# Side-chain choices in a minibinder against a GyrI-like protein

The target is a bacterial GyrI-like domain-containing protein, and the sequence shown may be a single domain of it. Its binding site spans helices, strands and loops, mixing aromatic side chains with polar and acidic ones.

Target sequence: MHLKPQIKILHKKKLIGLNIEISFSNNLTYDLWQSFMKRKKEIKNVFSQDLFSMQIYPENFDFNPTVKFIKWAAVEVIQISKIPEGMDSFIFSGGLYAVFHYKGSSEDISIFKTIFNEWLPKSKYIVDNRRPHFEVLGQKYKNNNLNSEEDIYIPIKLKTN

Starting binder: VDDDEEEEFRRRQKLRQKKLLKMFEKLQKRRRRKREHGDDDDDDATDEFFEEYLSLAYMMARKNPPRFDDDR

Structure prediction before any mutation:
């Protein structure tokens, strides 16, 4: 697969949602989304219906499957006002991202092989884990479906820095 | 019906988590051998194995919300 991302400097976003500590070996993402989707309508001042699937890794994350990181299920809001009980806000401060538009099944890992084994090594960039990783799931997102579309956002920085 | 689909999803997720743990353990053993023996003939295989591990790990980390209800 030969994908080319858009390189973007993202602006600030205001997010409201649920978050939980998980690890690759204790992945509670399914339960997080079940809880969030039942309560999404409680959030006021929504900017769009797009869903943000966000991962905040520790600064020195080494991909150890037992190390915890923060997973969010969230929506973007115009203004943070009243936050529903049990939810939190997150101020996404923006920065340099590689944005991949992915069409395909969410069960297919080939997109991540393309990003990390093919595109990123040939690029002038490396991953910047100081900023969140995320996916934006719009109206064309379909779970476990070949026609699903989503945007994958990878935080990046120049290799020489 | 819905219970069967959820049960299948959880079984697949558990198998993937177990696979990821096994791959990480194998990766650590290969890195330990590399330090002890310097440049050996496993360097290219280790790099490819690490890349496959990363791809699976990233997919599992971002893994999608479950099925949306049609009336959302």
């Amino acid at each position: 697969m030969h994908l080319k991302p858009q390189i973007k400097i993202l602006h600030k976003k205001k997010l409201i949602g649920l978050n939980i500590e998980i690890s690759f070996s204790n992945n509670l993402t399914y339960d997080l989304w079940q809880s969030f989707m039942k309560r999404k309508k409680e959030i006021k001042n929504v900017f769009s219906q797009d869903l943000f699937s966000m991962q905040i890794y520790p600064e020195n994350f080494d991909f150890n499957p037992t190390v915890k990181f923060i997973k969010w299920a969230a929506v973007e809001v115009i203004q943070i006002s009243k936050i529903p009980e049990g939810m939190d806000s997150f101020i996404f401060s923006g920065g340099l991202y590689a944005v991949f538009h992915y069409k395909g099944s969410s069960e297919d890992i080939s997109i991540f092989k393309t990003i990390f084994n093919e595109w990123l090594p040939k690029s002038k960039y490396i991953v910047d884990n100081r900023r969140p990783h995320f996916e934006v799931l719009g109206q064309k997102y379909k779970n476990n479906n070949l026609n699903s579309e989503e945007d994958i956002y990878i935080p990046i920085k120049l290799k020489t820095n | 019906v819905d219970d069967d689909e959820e049960e299948e999803f959880r079984r697949r997720q558990k198998l993937r988590q177990k696979k990821l743990l096994k791959m990480f353990e194998k990766l650590q053993k290969r890195r330990r051998r590399k330090r002890e023996h310097g440049d050996d003939d496993d360097d290219d295989a280790t790099d490819e194995f690490f890349e496959e591990y990363l791809s699976l790990a990233y997919m599992m980390a971002r893994k999608n919300p479950p099925r949306f209800d049609d009336d959302r």

The 72-residue binder meets the site with two helices and a trailing loop. All structures and outcomes here are computed predictions, with no binding measurements behind them. Each variant is built from and compared with the reference, the best design so far.

## 1. N64K

Binder Asn64, in the second helix, hydrogen-bonds to target Ser106 and touches Tyr141. What does lysine do here?

The modelled interface is about as good as before, so the reference stays. Lys64 forms salt bridges with target Glu135 and Glu150 but gives up the Ser106 bond. Binder Arg62 already pairs with both glutamates, which may leave little to gain.

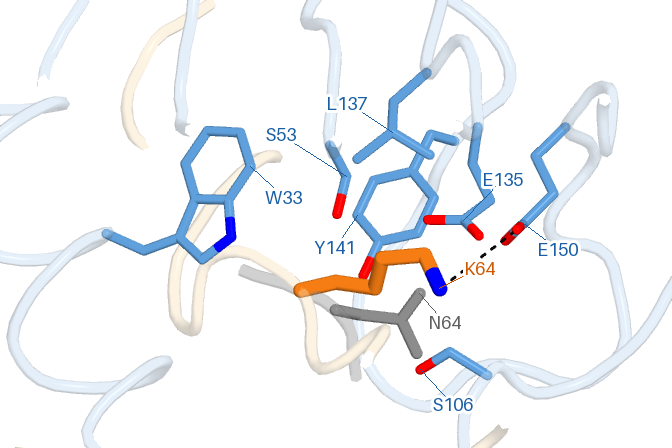
N64K, with the old side chain gray, the new one orange and target residues blue, including Ser106, Glu135, Tyr141 and Glu150. Dashes in these pictures mark polar contacts in a single prediction; the text follows the consensus of the predictions, so the two can differ.

## 2. L20P + P66D

Binder Leu20, in the first helix, rests on target Phe24, and binder Pro66, in the loop, on target Tyr30. How do proline and aspartate fare in their places?

The pair is expected to hurt and is dropped. The binder can no longer be placed reliably, so its new contacts are unknown. Proline may disrupt the helix and aspartate may suit an aromatic neighbor poorly, but the effects cannot be separated.

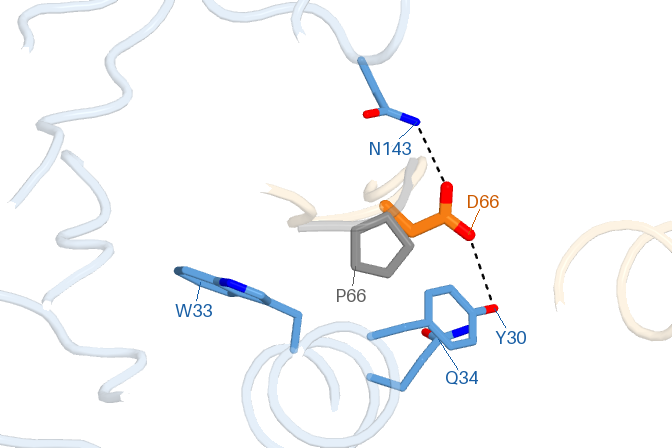
P66D with target Tyr30, Trp33, Gln34 and Asn143.

## 3. Y58F

Binder Tyr58, in the second helix, lies against target Phe63, Phe112, Phe116 and His133. Does removing its hydroxyl matter?

The calculation shows no real preference, and tyrosine stays. Phe58 keeps the phenylalanine contacts and trades target His133 for Tyr57, suggesting that the hydroxyl adds little.

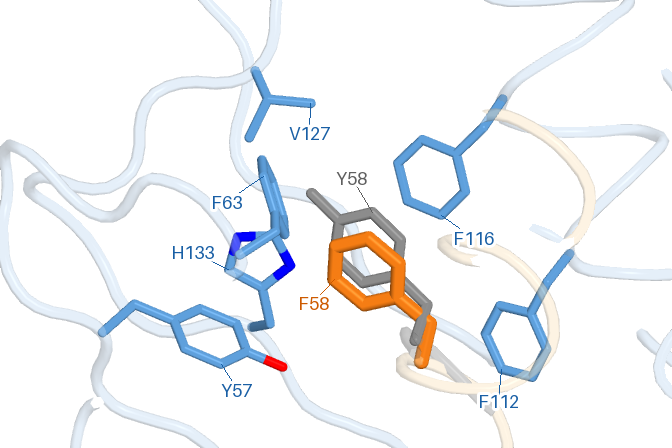
Y58F with target Tyr57, Phe63, Phe112, Phe116 and His133.

## 4. Y58E + R72M

Binder Tyr58 occupies that aromatic patch, while the binder's terminal Arg72 only grazes target Met37. What follows from changing both?

The prediction hardly moves, and neither substitution is kept. Glu58 hydrogen-bonds to target Tyr57 and still touches Phe112 and Phe116, whereas binder Met72 finds no lasting partner. The new bond may offset the missing ring.

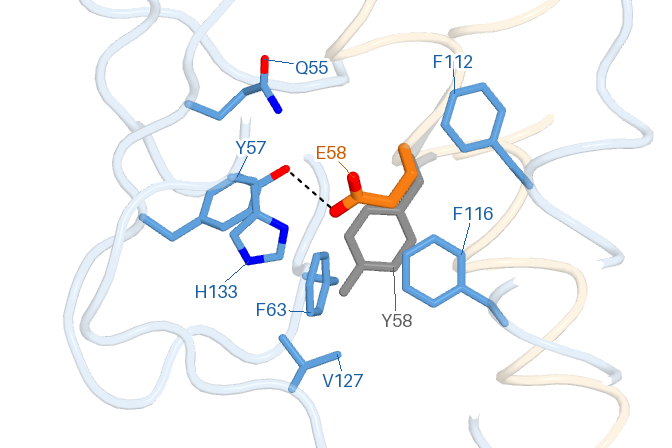
Y58E with target Tyr57, Phe63, Phe112 and Phe116.

## 5. R16E

Binder Arg16, in the first helix, forms a salt bridge with target Glu107. What does reversing its charge do?

Predicted binding is essentially unchanged, and the reference stands. Glu16 makes no persistent contact, and binder Pro65 loses its backbone hydrogen bond to target Tyr141. The salt bridge seems dispensable, perhaps because water competes for the charges.

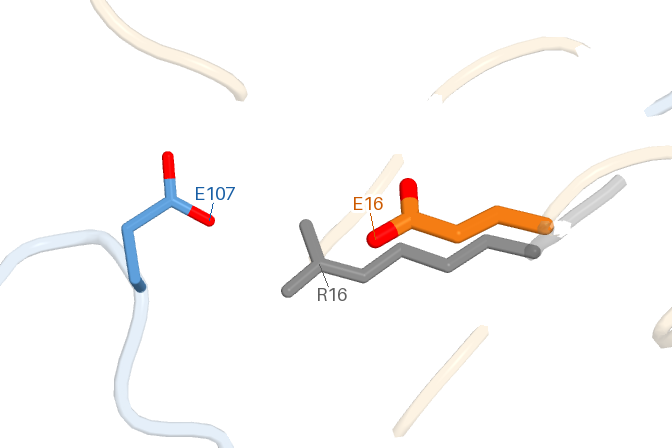
R16E with target Glu107.

## 6. Y53F + F68L

Binder Tyr53, in the second helix, touches target Phe63 and hydrogen-bonds to its backbone. Binder Phe68, in the loop, contacts target Met37, Leu51 and Tyr141. What if both are trimmed?

This variant comes out level in the calculation and is set aside. Phe53 loses the hydrogen bond but touches target Phe63 and Pro65. Leu68 has no stable contact, and the binder's own Pro65 loses its contact with target Leu137 and its bond to Tyr141. Gains and losses may cancel.

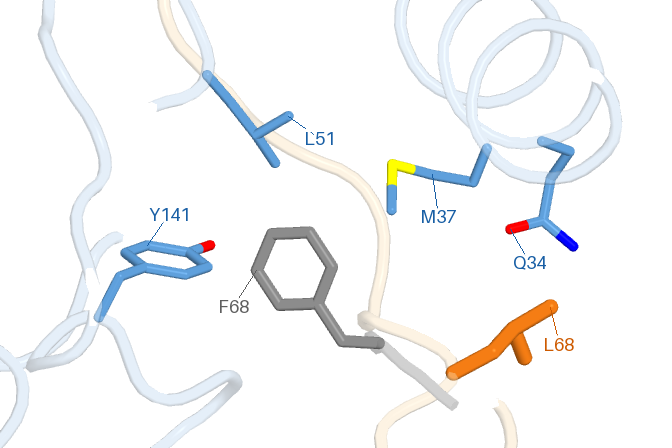
F68L with target Gln34, Met37, Leu51 and Tyr141.

## 7. F24W + M60A

Binder Phe24, in the first helix, lies on target Asn64 and Pro65. Binder Met60, in the second, hydrogen-bonds through its backbone to target Asn27. What comes of enlarging one and shrinking the other?

The modelled interface improves, and this variant becomes the reference. Trp24 spans the target loop from Asp62 to Pro65, while Ala60 keeps the backbone bond. Wider coverage by the indole ring is a plausible reason, although neither substitution is tested alone.

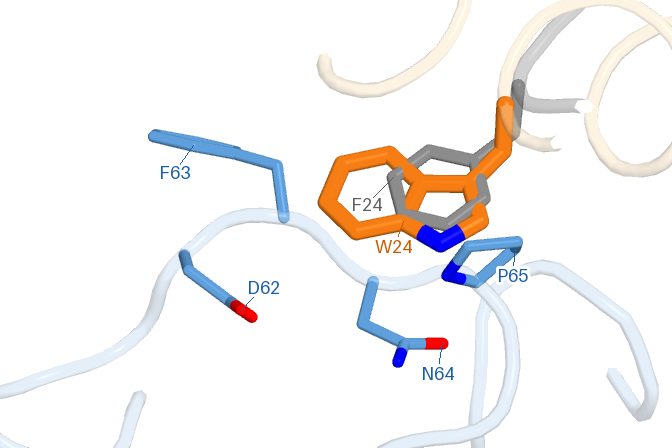
F24W with target Asp62, Phe63, Asn64 and Pro65.

## 8. L56I + A61I + P65L

In the binder's second helix, Leu56 touches target Ile109, and Ala61 touches target Phe24 and Phe69 with a backbone bond to Lys71. Binder Pro65 contacts target Trp33 and Tyr141. How does the triple substitution fare?

It is favored by the calculation, and all three changes carry forward. Ile56 only brushes target Ile109, and Ile61 adds target Gln55 while losing the Lys71 bond. Leu65 adds target Leu137, and its backbone bond moves from Tyr141 to Asn143. Fuller nonpolar packing may contribute, but the credit belongs to the set.

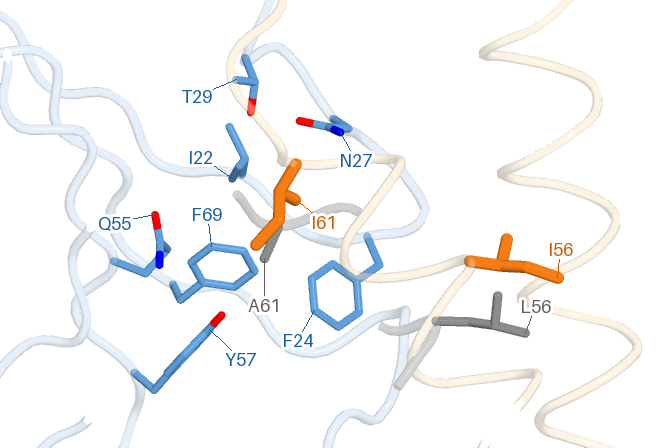
A61I + L56I with target residues including Phe24, Gln55 and Phe69.

## 9. L20G

Binder Leu20 sits against target Phe24. What happens without its side chain?

The modelled interface deteriorates, so leucine stays. Gly20 has no consistent contact, and binder Leu65 loses touch with target Trp33. Lost hydrophobic packing and glycine's low helix propensity are both likely causes.

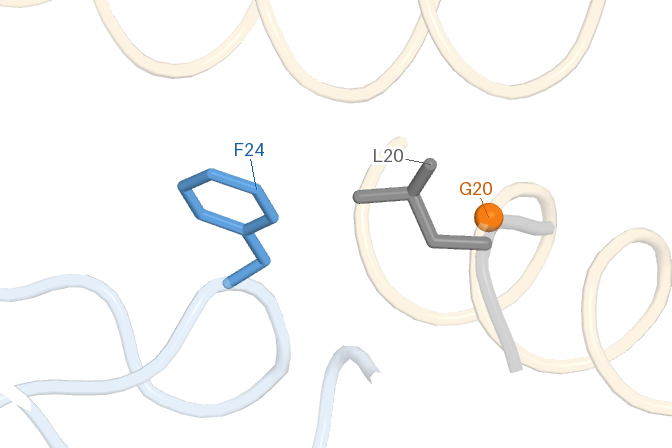
L20G with target Phe24.

## 10. A57I

Binder Ala57, in the second helix, also touches target Phe24. How does a bulkier side chain compare?

Isoleucine is expected to help and joins the reference. It reaches both target Phe24 and Phe63, probably filling space between the rings. Nearby, binder Tyr58 gains target Ile109 and Lys113, and binder Ile61 gains target Phe112, though some other contacts lapse.

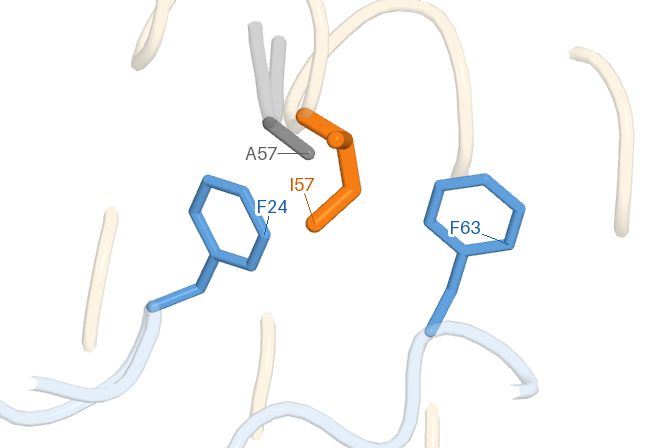
A57I with target Phe24 and Phe63.

## 11. L65I + P66W

Binder Leu65 now touches target Tyr141, while binder Pro66 lies on target Trp33 and Leu137 and makes a backbone bond to Tyr141. What does reshaping this loop do?

The calculation disfavors the pair, which is discarded. Ile65 takes over the Tyr141 bond, and Trp66 contacts target Ser106 and Asn143 instead of Trp33 and Leu137. Losing proline's fit or rigidity may be the cost, though Ile65 could share the blame.

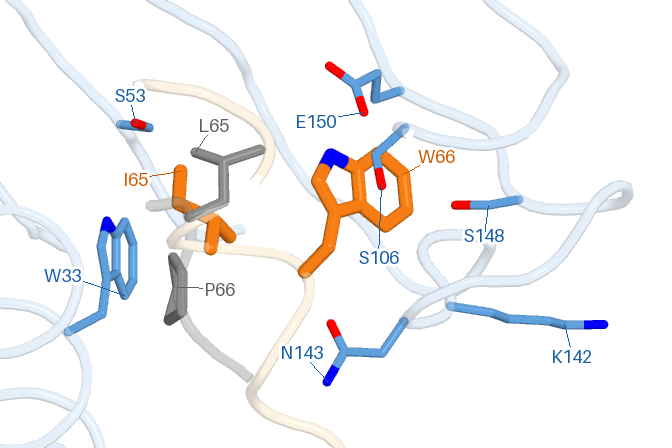
L65I + P66W, with the old binder overlaid on the new pose, and target residues including Trp33, Ser106 and Asn143.

## 12. F68L

Binder Phe68 contacts target Met37, Leu51 and Tyr141, and now makes a backbone bond to Asn143. What does leucine do on its own in this setting?

The modelled interface improves, and Leu68 is kept. It retains target Tyr141 and Asn143 but loses Met37 and Leu51, so the contacts do not explain the gain. The neutral result in variant 6 comes with Y53F and an earlier reference, suggesting that context matters.

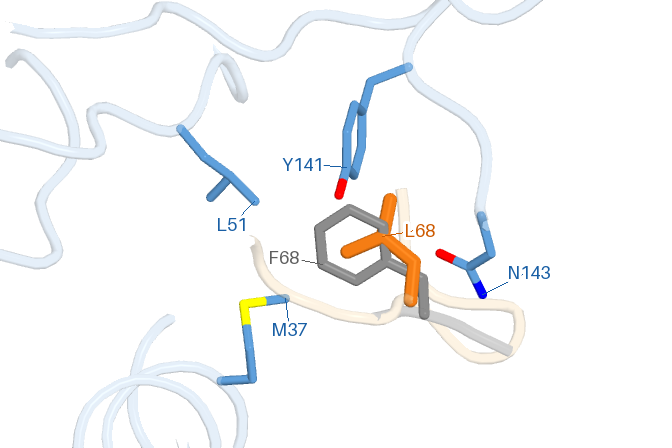
F68L with target Met37, Leu51, Tyr141 and Asn143.

## 13. Y58F

Binder Tyr58 now lies against target Ile109, Phe112, Lys113 and Phe116 and hydrogen-bonds to Asn117. Does its hydroxyl count here?

Removal is expected neither to help nor to hurt, and tyrosine remains. Phe58 keeps the same packing without the bond, which therefore seems to contribute little.

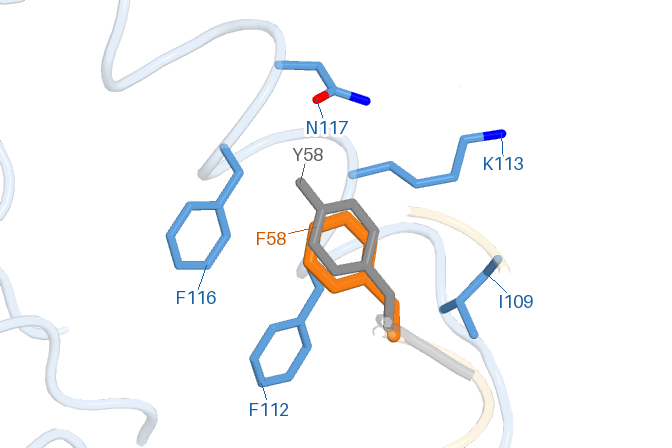
Y58F with target Ile109, Phe112, Lys113, Phe116 and Asn117.

## 14. Q17E

Binder Gln17, in the first helix, touches target Ser25 and hydrogen-bonds to the Asn27 backbone. What if its amide becomes an acid?

The calculation rates the two about equally, leaving the reference in place. Glu17 preserves both contacts, probably because its shape is so similar.

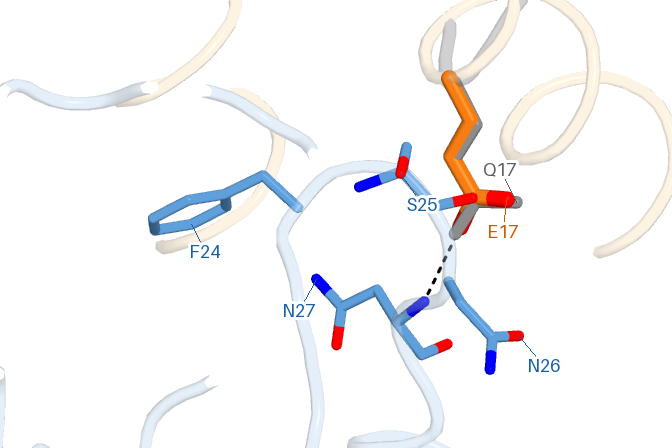
Q17E with target Phe24, Ser25, Asn26 and Asn27.

## 15. E6Q

Binder Glu6, early in the first helix, leans on target Tyr30. Does neutralizing it make a difference?

The modelled interface holds steady, and glutamate stays. Gln6 touches the same ring, so this contact apparently needs no charge.

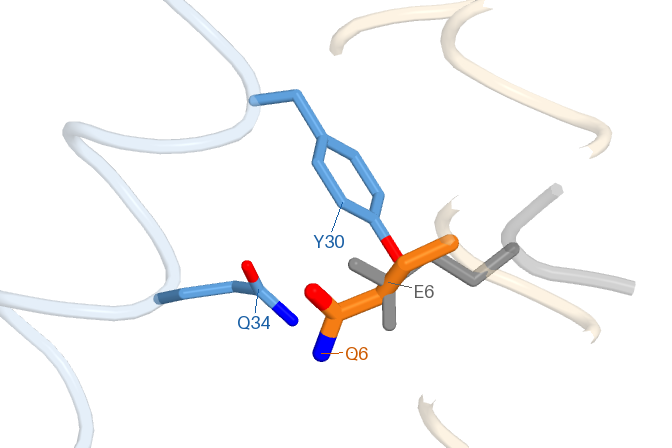
E6Q with target Tyr30 and Gln34.

## 16. R62K

Binder Arg62, in the second helix, forms salt bridges with target Glu135 and Glu150, hydrogen-bonds to the backbones of Ser105, Ser106 and Asp108, and touches Glu107, Ile109 and Phe112. How does lysine compare?

The substitution is expected to hurt, so arginine is retained. Lys62 still touches target Ser106, Ile109 and Phe112 and pairs with Glu150, but loses the Glu135 bridge and the backbone bonds. A single amino group probably cannot replace the spread of donors on arginine's guanidinium.

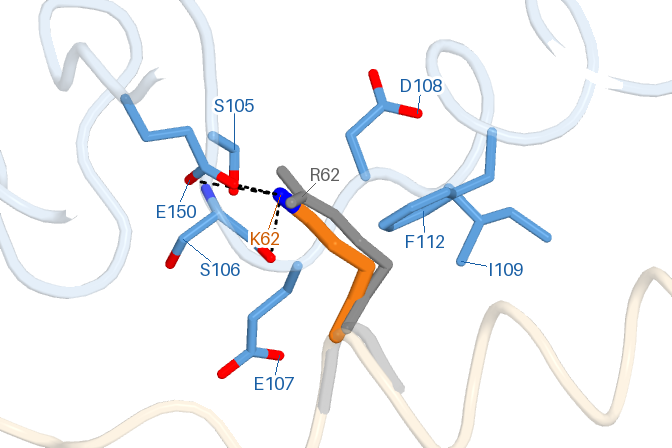
R62K with target residues including Ser105, Ser106, Asp108 and Glu150.

## What this target wants from a binder

The best design is variant 12, which the calculation favors over the start by a large margin. It carries F24W + L56I + A57I + M60A + A61I + P65L + F68L.

Final binder: VDDDEEEEFRRRQKLRQKKLLKMWEKLQKRRRRKREHGDDDDDDATDEFFEEYLSIIYMAIRKNLPRLDDDR

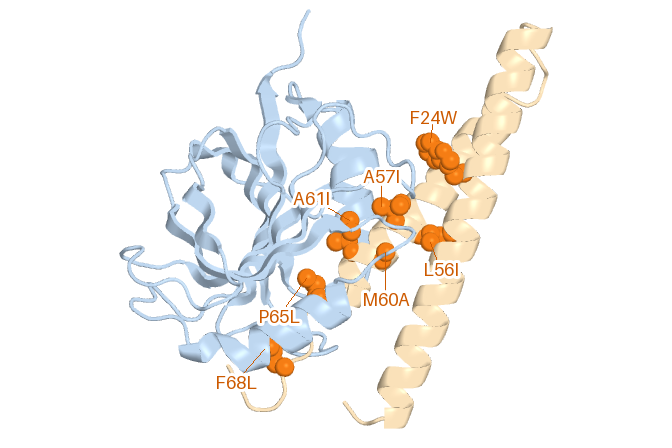
The final complex, with the target pale blue, the binder pale orange and side chains that differ from the start as orange spheres.

The predictions favor substantial hydrophobic side chains around target Phe24 and Phe63. Binder Leu20 and Ile57 have support from single substitutions, while Trp24 and Ile61 have it only within combinations. At binder position 62, they favor arginine, which reaches target Glu135, Glu150 and the nearby loop backbone together.

In the binder's loop, the favored arrangement is Leu65, Pro66 and Leu68 around target Tyr141, with Leu68 apparently dependent on context. Binder position 58 contacts target Phe112 and Phe116 with every side chain tried, and the charge changes at binder positions 6, 16, 17 and 64 make little predicted difference.

The calculation argues against glycine at binder position 20, lysine at 62, and the pairs L20P + P66D and L65I + P66W, both of which remove the binder's Pro66.